The target is a 2Fe-2S ferredoxin-type domain-containing protein from Hyphomicrobiales.

Target sequence, which may be one domain of the protein: MSSKAVVTPRAPDGASFEIYLAWSDCTLNVEANQTALQVLLEAGVAISPGCFTGGCGECATAYVEGDMIHKDSCLNAADRQRLFCPCVSRARTSIVIAE

Starting nanobody, numbered sequentially along the chain: QVQLQESGGGLVQAGGSLRLSCTASGRTDIIRSMGWFRQAPGKEREFVATVLLRFGLTDYADSVKGRFTISRDNAKNTVYLQMNSLKPEDTAVYYCAASDRNRKLRYGEAAYWGQGTQVTVSS

Backbone model:
């Protein structure tokens, strides 16, 4: 569906975006009213949910590719290159996770 | 449509190292993952390592983690298996494998296979 067809232009902040699970070869949709954490947990990805506010870092999850909109208050700039908090953060493009 | 050619096998003492290479030719644009399997005499072929070519993500059998490293050179359509701290139980024919899907290679899911290269580890 999404991995070969089109390089999607960057979505506005808060819009829906896709998560590609690279090992599963599976694409998930994160709608505007959902968090990435909710969608990943429903898909069976093992993530510690934490405080749900982006402050504790328990949900920090690695991503391989994507233009991330970081809304956490716990990650430093270097960590944000490779990690995001799916409880609060979103993406302008589809993102790739090693799952 | 896709041909895989292994090289680098041979005889090595226990504790030694060896690097295998596998070069793909033909319709290489369709290959999404490559990896290695091995088969010892009297045993079933077993998974060793996989790499997703686009993302560089790797996976290993538990028996080789920490000792073997798979890597890729997409410009040369080649993957490598660096084998360190070799043990006699690593003795096997090593087969390169490839798939047209982004997946961990599993026996029976690879679409393309090489002819194999013998690795022998003496004590």

All structures and effects described here are computed predictions, and none has been confirmed by experiment.

Leu57Met, in the nanobody's CDR2, is expected to reduce affinity. Leu57 rests against target Trp23, Val64 and Ala98, whereas the methionine design cannot be placed reliably on the target. Both side chains are hydrophobic, so the branched shape of leucine may suit this patch better than a flexible, unbranched chain.

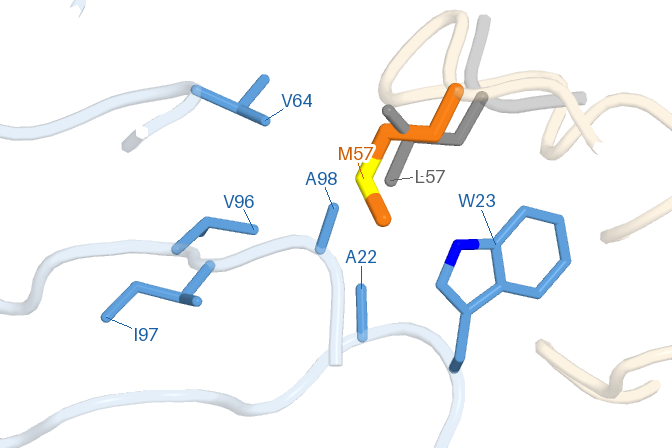
Leu57Met is shown near target Trp23, Val64 and Ala98, with the old side chain gray, the new one orange and target residues blue. These views use one predicted model apiece and draw its polar contacts as dashes; a bond that most other predictions lack is treated as absent in the text.

Asp59Glu, also in CDR2, is expected to enhance affinity, and this design becomes the running best. Both acids lie against target Trp23, but the extra methylene of glutamate may offer the ring more nonpolar surface. Elsewhere, binder Arg32 gains a salt bridge to target Asp25, binder Asn102 gains a hydrogen bond to the backbone of target Ala22, and binder Arg103 replaces Lys104 against the tryptophan.

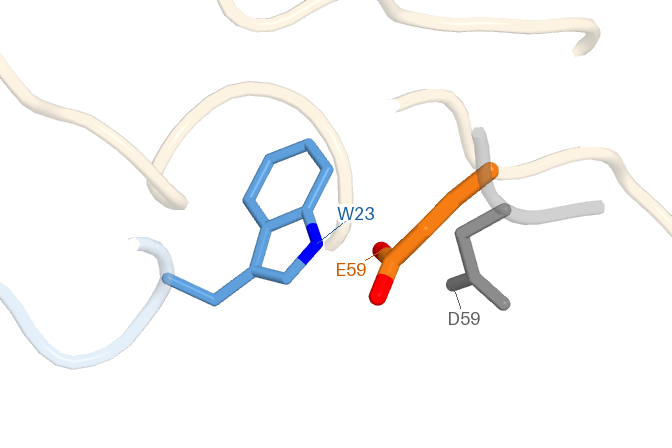
Asp59Glu is shown beside target Trp23.

Combining Thr28Tyr and Arg32His in CDR1 with Phe55Lys in CDR2 is expected to reduce affinity sharply. No dependable binding arrangement emerges. In the running best, Thr28 has no stable contact, Arg32 pairs with target Asp25, and Phe55 covers target Tyr20, Ala22, Glu65 and Val96. Putting a charge on that largely nonpolar surface is a plausible cost, as is removing the arginine, but the swaps cannot be separated.

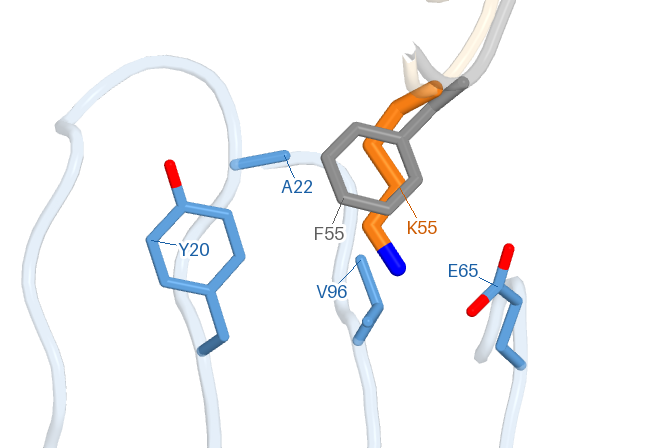
Phe55Lys is overlaid on the earlier pose near target Tyr20, Ala22, Glu65 and Val96.

A reduction in affinity is expected from Glu59Leu together with the CDR3 swap Lys104Arg. Leucine keeps the contact with target Trp23, and neither residue at 104 holds steadily to the target. However, binder Asn102 loses touch with target Asp25 and binder Arg103 with target Trp23, suggesting a less favorable seating of CDR3.

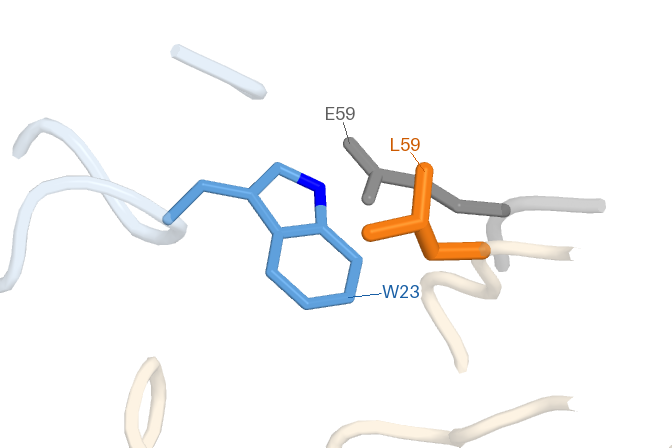
Glu59Leu is shown next to target Trp23.

The design carrying Ile30Phe, Arg54Pro and Leu57Ile is expected to reduce affinity substantially. Position 30 in CDR1 stays clear of the target, and Ile57 retains the partners of leucine. Proline, though, cannot form the salt bridge from CDR2 Arg54 to target Glu65, and the bridge from binder Arg32 to target Asp25 also disappears. These losses may contribute, although no single swap can be blamed.

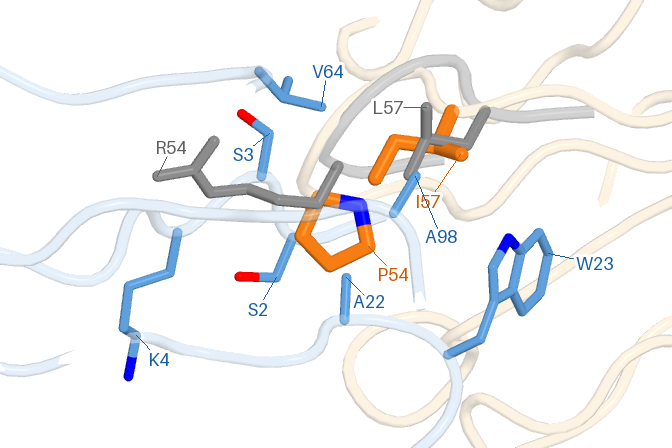
Leu57Ile and Arg54Pro are shown with target residues including Trp23, Val64 and Ala98.

Lys104Arg alone is expected to reduce affinity. Unlike lysine, the arginine reaches target Trp23, but binder Arg103 leaves that ring and binder Arg32 loses its salt bridge to target Asp25. The new contact apparently does not make up for those lost.

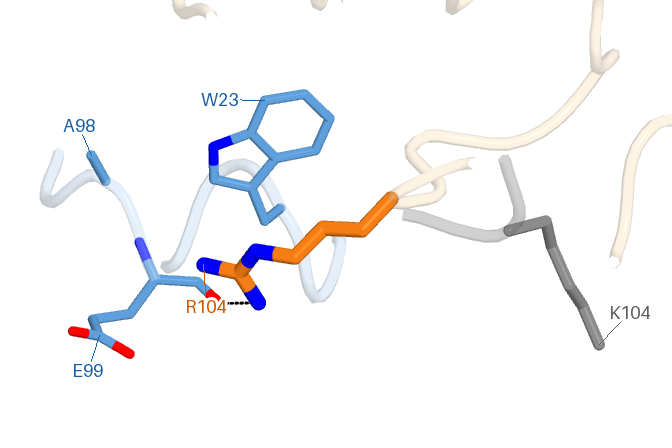
Lys104Arg is shown near target Trp23, Ala98 and Glu99, with the old binder overlaid on the new pose.

For Arg54Asn, the expected reduction in affinity is large. The short, neutral asparagine makes no lasting target contact, and the salt bridge to target Glu65 is gone. As with the proline design, the result suggests that this position benefits from a long, positively charged side chain.

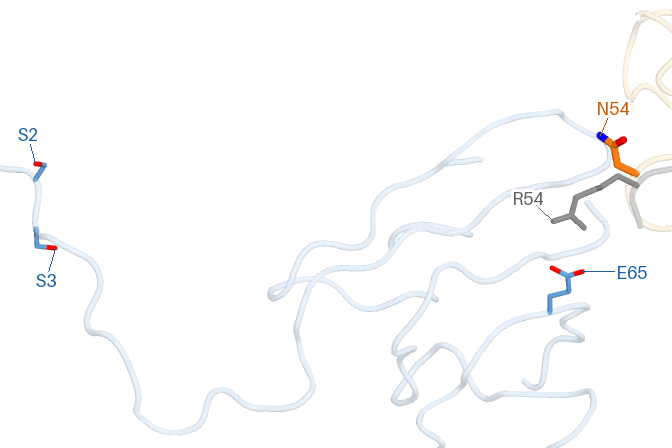
Arg54Asn is shown near target Ser2, Ser3 and Glu65.

Thr50Gly, in CDR2, is also expected to reduce affinity greatly. Threonine sits against target Trp23, and glycine has no side chain to take its place. Binder Lys104 replaces Arg103 at the ring, while the links from binder Arg32 to target Asp25 and from binder Asn102 to the target Ala22 backbone are lost. Thr50 may therefore help seat the tryptophan for the surrounding loops.

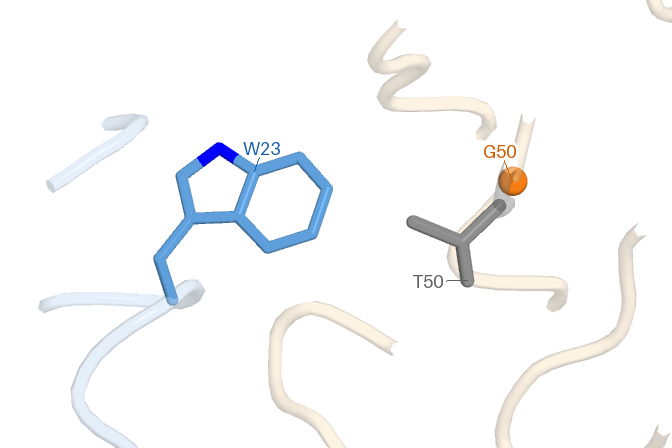
Thr50Gly is shown beside target Trp23.

Together, the CDR3 swaps Asp100Asn, Arg103Gly and Ala111Asp are expected to enhance affinity, and all are carried into the running best. Positions 100 and 111 have no persistent target contact before or after, and Gly103 only grazes target Trp23, where arginine had rested. Binder Arg106 now meets that ring, binder Arg101 takes over the salt bridge to target Asp25 from Arg32, and binder Asn102 loses its contact with the same aspartate. Glycine's flexibility may permit this rearrangement, but the benefit can be assigned only to the set.

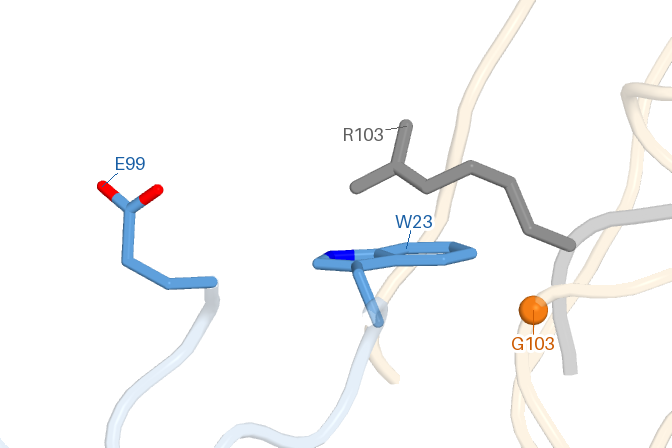
Arg103Gly is shown near target Trp23 and Glu99.

A steep reduction in affinity is expected when Leu52Phe and Thr58Phe in CDR2 are joined by Asn102His in CDR3. Beforehand, Leu52 nestles against target Ala22 and Trp23, Thr58 just brushes the tryptophan, and Asn102 forms a hydrogen bond to target Tyr20. Afterward, the position of the nanobody is uncertain. The bulkier rings may crowd the interface, though their individual effects are unresolved.

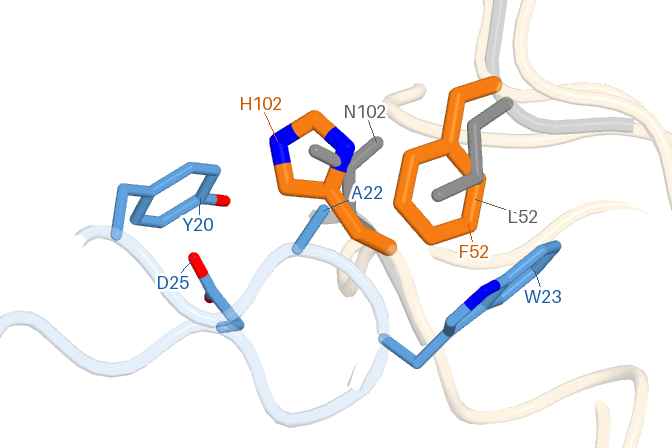
Asn102His and Leu52Phe are shown with target Tyr20, Ala22, Trp23 and Asp25.

Leu52Tyr by itself is expected to reduce affinity markedly, and it yields no reliable complex. The space that leucine fills beside target Ala22 and Trp23 may be too tight for a rigid ring with a polar hydroxyl.

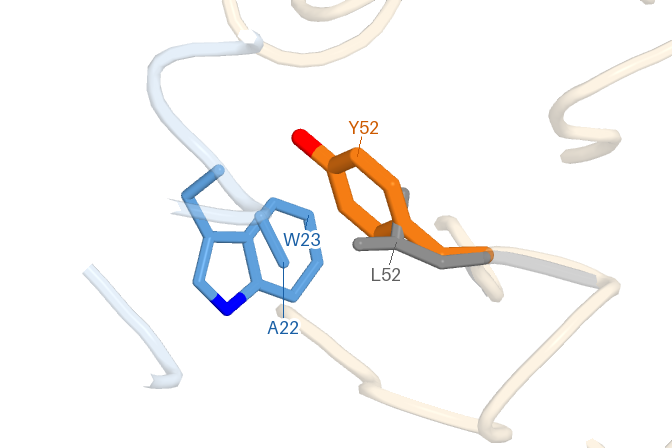
Leu52Tyr is overlaid on the earlier pose beside target Ala22 and Trp23.

With Leu52Gly, affinity is likewise expected to be much reduced, and the binding arrangement is again unresolved. Glycine removes the nonpolar surface that met target Ala22 and Trp23. Since both larger and smaller residues fare poorly, this position appears to need a close fit.

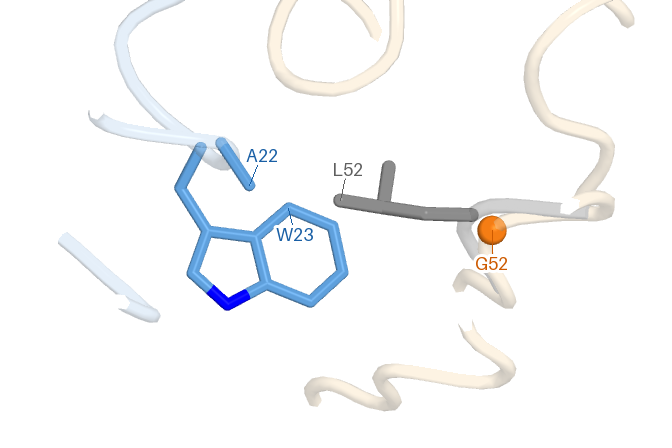
Leu52Gly is shown beside target Ala22 and Trp23.

Leu57Ile on its own is expected to leave affinity about unchanged, so the running best keeps leucine. Isoleucine, also branched and nonpolar, meets the same target Trp23, Val64 and Ala98. Binder Arg32 replaces Arg101 at target Asp25 and gains a hydrogen bond to target Tyr20, and binder Asn102 reaches target Trp23. Meanwhile, binder Phe55 leaves target Ala22, and the bridge from binder Arg54 to target Glu65 is lost. These changes may balance, which suggests that losing this bridge is not always costly when the arginine itself remains.

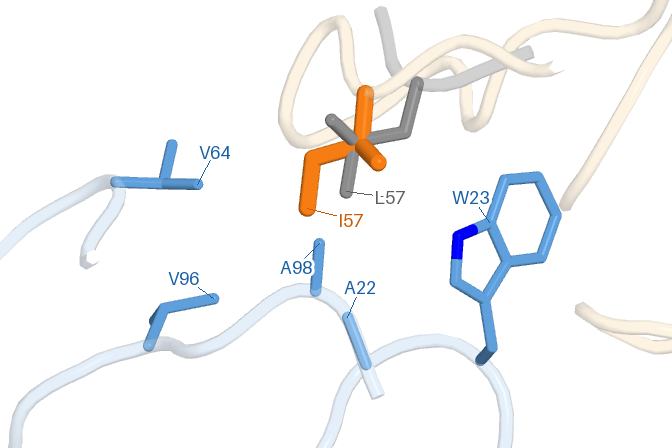
Leu57Ile is shown with target Ala22, Trp23, Val64, Val96 and Ala98.

Applied to the current running best, Glu59Leu with Lys104Arg is expected to enhance affinity, and both swaps are kept. Position 59 still lies against target Trp23, and position 104 remains without a stable partner, so the contacts do not explain the gain. Leucine may suit the aromatic ring better than an acid does. The same pair was unfavorable earlier, when it cost binder Arg103 its contact, so its value appears to depend on the surrounding CDR3 sequence.

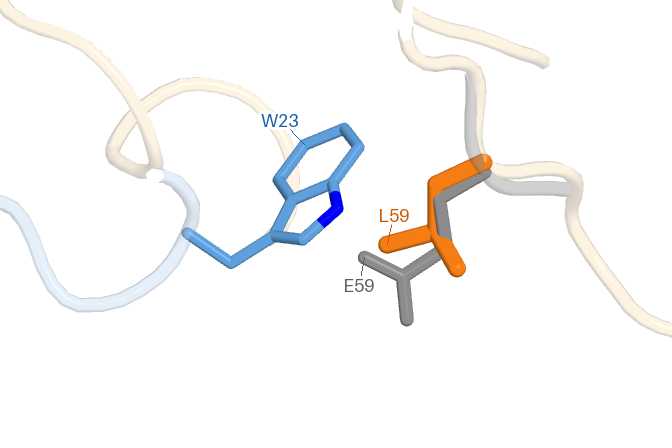
Glu59Leu is shown against target Trp23.

Leu52Asn is expected to reduce affinity considerably. Asparagine still touches target Trp23 but not Ala22, and the salt bridge from binder Arg54 to target Glu65 disappears. Because asparagine is close to leucine in size, the result suggests that nonpolar character matters here as well as fit.

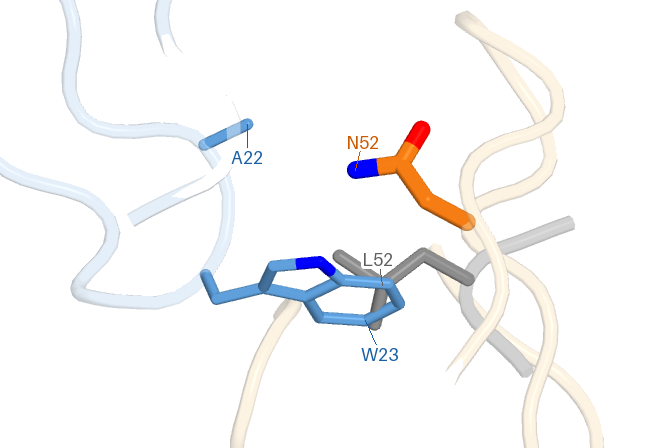
Leu52Asn is shown beside target Ala22 and Trp23.

Repeating Leu52Tyr on the updated running best is again expected to reduce affinity severely. Leucine's contacts with target Ala22 and Trp23 give way to a complex that cannot be modelled with confidence. The swaps at 59 and 104 apparently do nothing to accommodate the ring.

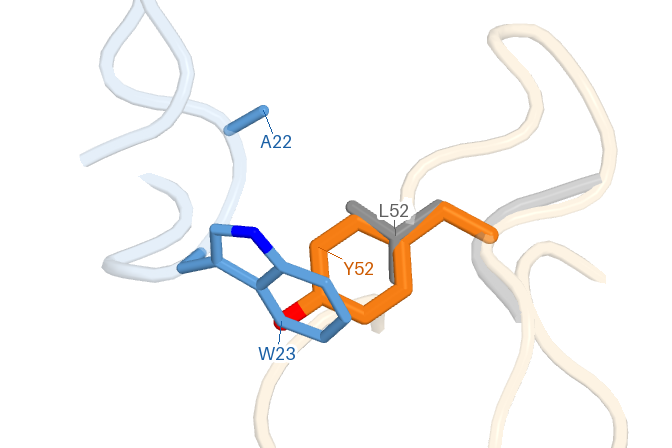
Leu52Tyr is superimposed on the earlier pose near target Ala22 and Trp23.

From Thr50Met, a large reduction in affinity is expected. Methionine keeps the contact with target Trp23, and binder Asn102 gains a hydrogen bond to the target Ala22 backbone, but binder Arg106 loses its hydrogen bond to the tryptophan's backbone. The longer side chain may shift the ring. Taken with the glycine design, this points to a compact side chain at position 50.

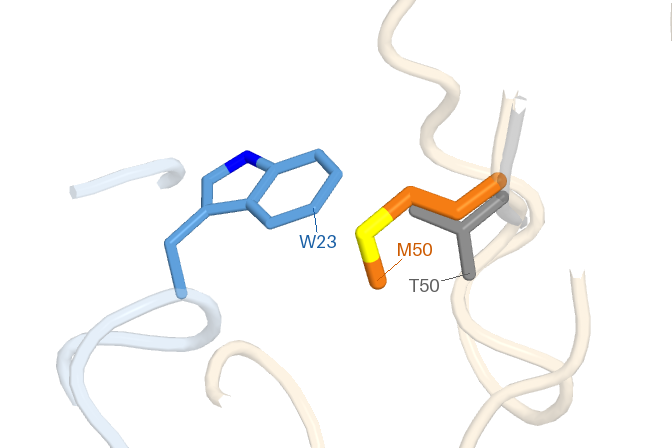
Thr50Met is shown beside target Trp23.

Phe55Leu, Leu57Lys and Arg101His are jointly expected to reduce affinity sharply, and the design has no dependable placement. Leucine is smaller than the ring that spanned target Tyr20, Ala22, Val64, Glu65 and Val96. Lysine brings a charge to the nonpolar patch of target Trp23, Val64 and Ala98, and the mostly neutral histidine is a poor substitute in the salt bridge to target Asp25. Any of these could contribute.

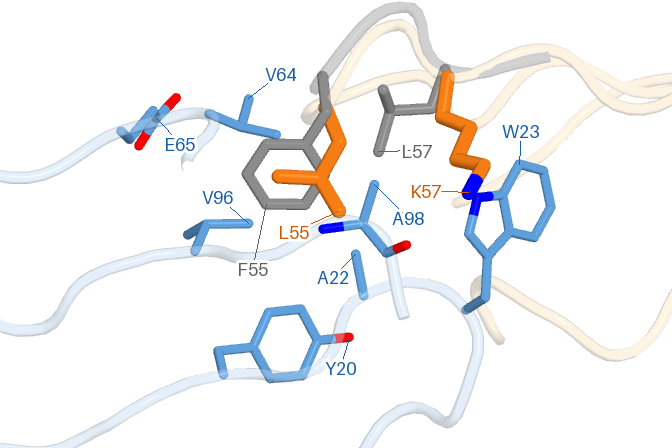
Phe55Leu and Leu57Lys are overlaid on the earlier pose with target residues including Tyr20, Trp23, Val64 and Val96.

Pairing Leu52Tyr with Asn102Arg is expected to reduce affinity greatly, again without a reliable complex. The swaps replace the leucine against target Ala22 and Trp23 and the asparagine that bonds to target Tyr20. Since Leu52Tyr alone has a similar outcome, this design says little about arginine at 102.

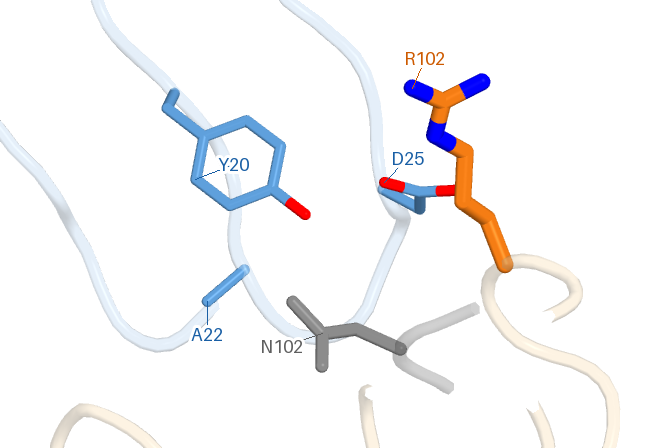
Asn102Arg is overlaid on the earlier pose near target Tyr20, Ala22 and Asp25.

The best design overall carries Asp59Leu, Asp100Asn, Arg103Gly, Lys104Arg and Ala111Asp. It is expected to enhance affinity greatly over the starting nanobody, and its interface is predicted with confidence.

Final sequence: QVQLQESGGGLVQAGGSLRLSCTASGRTDIIRSMGWFRQAPGKEREFVATVLLRFGLTLYADSVKGRFTISRDNAKNTVYLQMNSLKPEDTAVYYCAASNRNGRLRYGEADYWGQGTQVTVSS

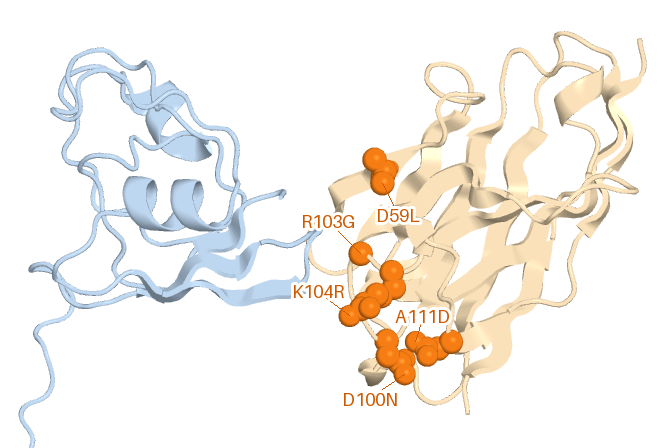
The whole final complex is shown with the target pale blue, the binder pale orange and the side chains that differ from the start as orange spheres.

For this target, the predictions favor a mostly nonpolar CDR2 surface built around the target's loop residue Trp23. On the binder, that means a compact threonine at 50, leucine at 52, a branched aliphatic residue at 57 and, with the final CDR3, leucine at 59. Binder Phe55 extends the surface across target Tyr20, Ala22, Val64, Glu65 and Val96, although it was only ever replaced alongside other swaps. Polar contacts complete the interface: binder Arg54 pairs with target Glu65, binder Arg101 and Asn102 meet the target's strand residues Asp25 and Tyr20, and binder Arg106 bonds to the backbone of target Trp23.

The predictions disfavor aromatic, polar or absent side chains at binder position 52, glycine or methionine at 50, methionine at 57 and loss of the arginine at 54. Lysine at 55 or 57 also looks unfavorable, though only from combined swaps. Gains are most likely to come from leaving this core intact and adjusting position 59 together with CDR3, where the predicted effect of a swap can depend on the rest of the sequence.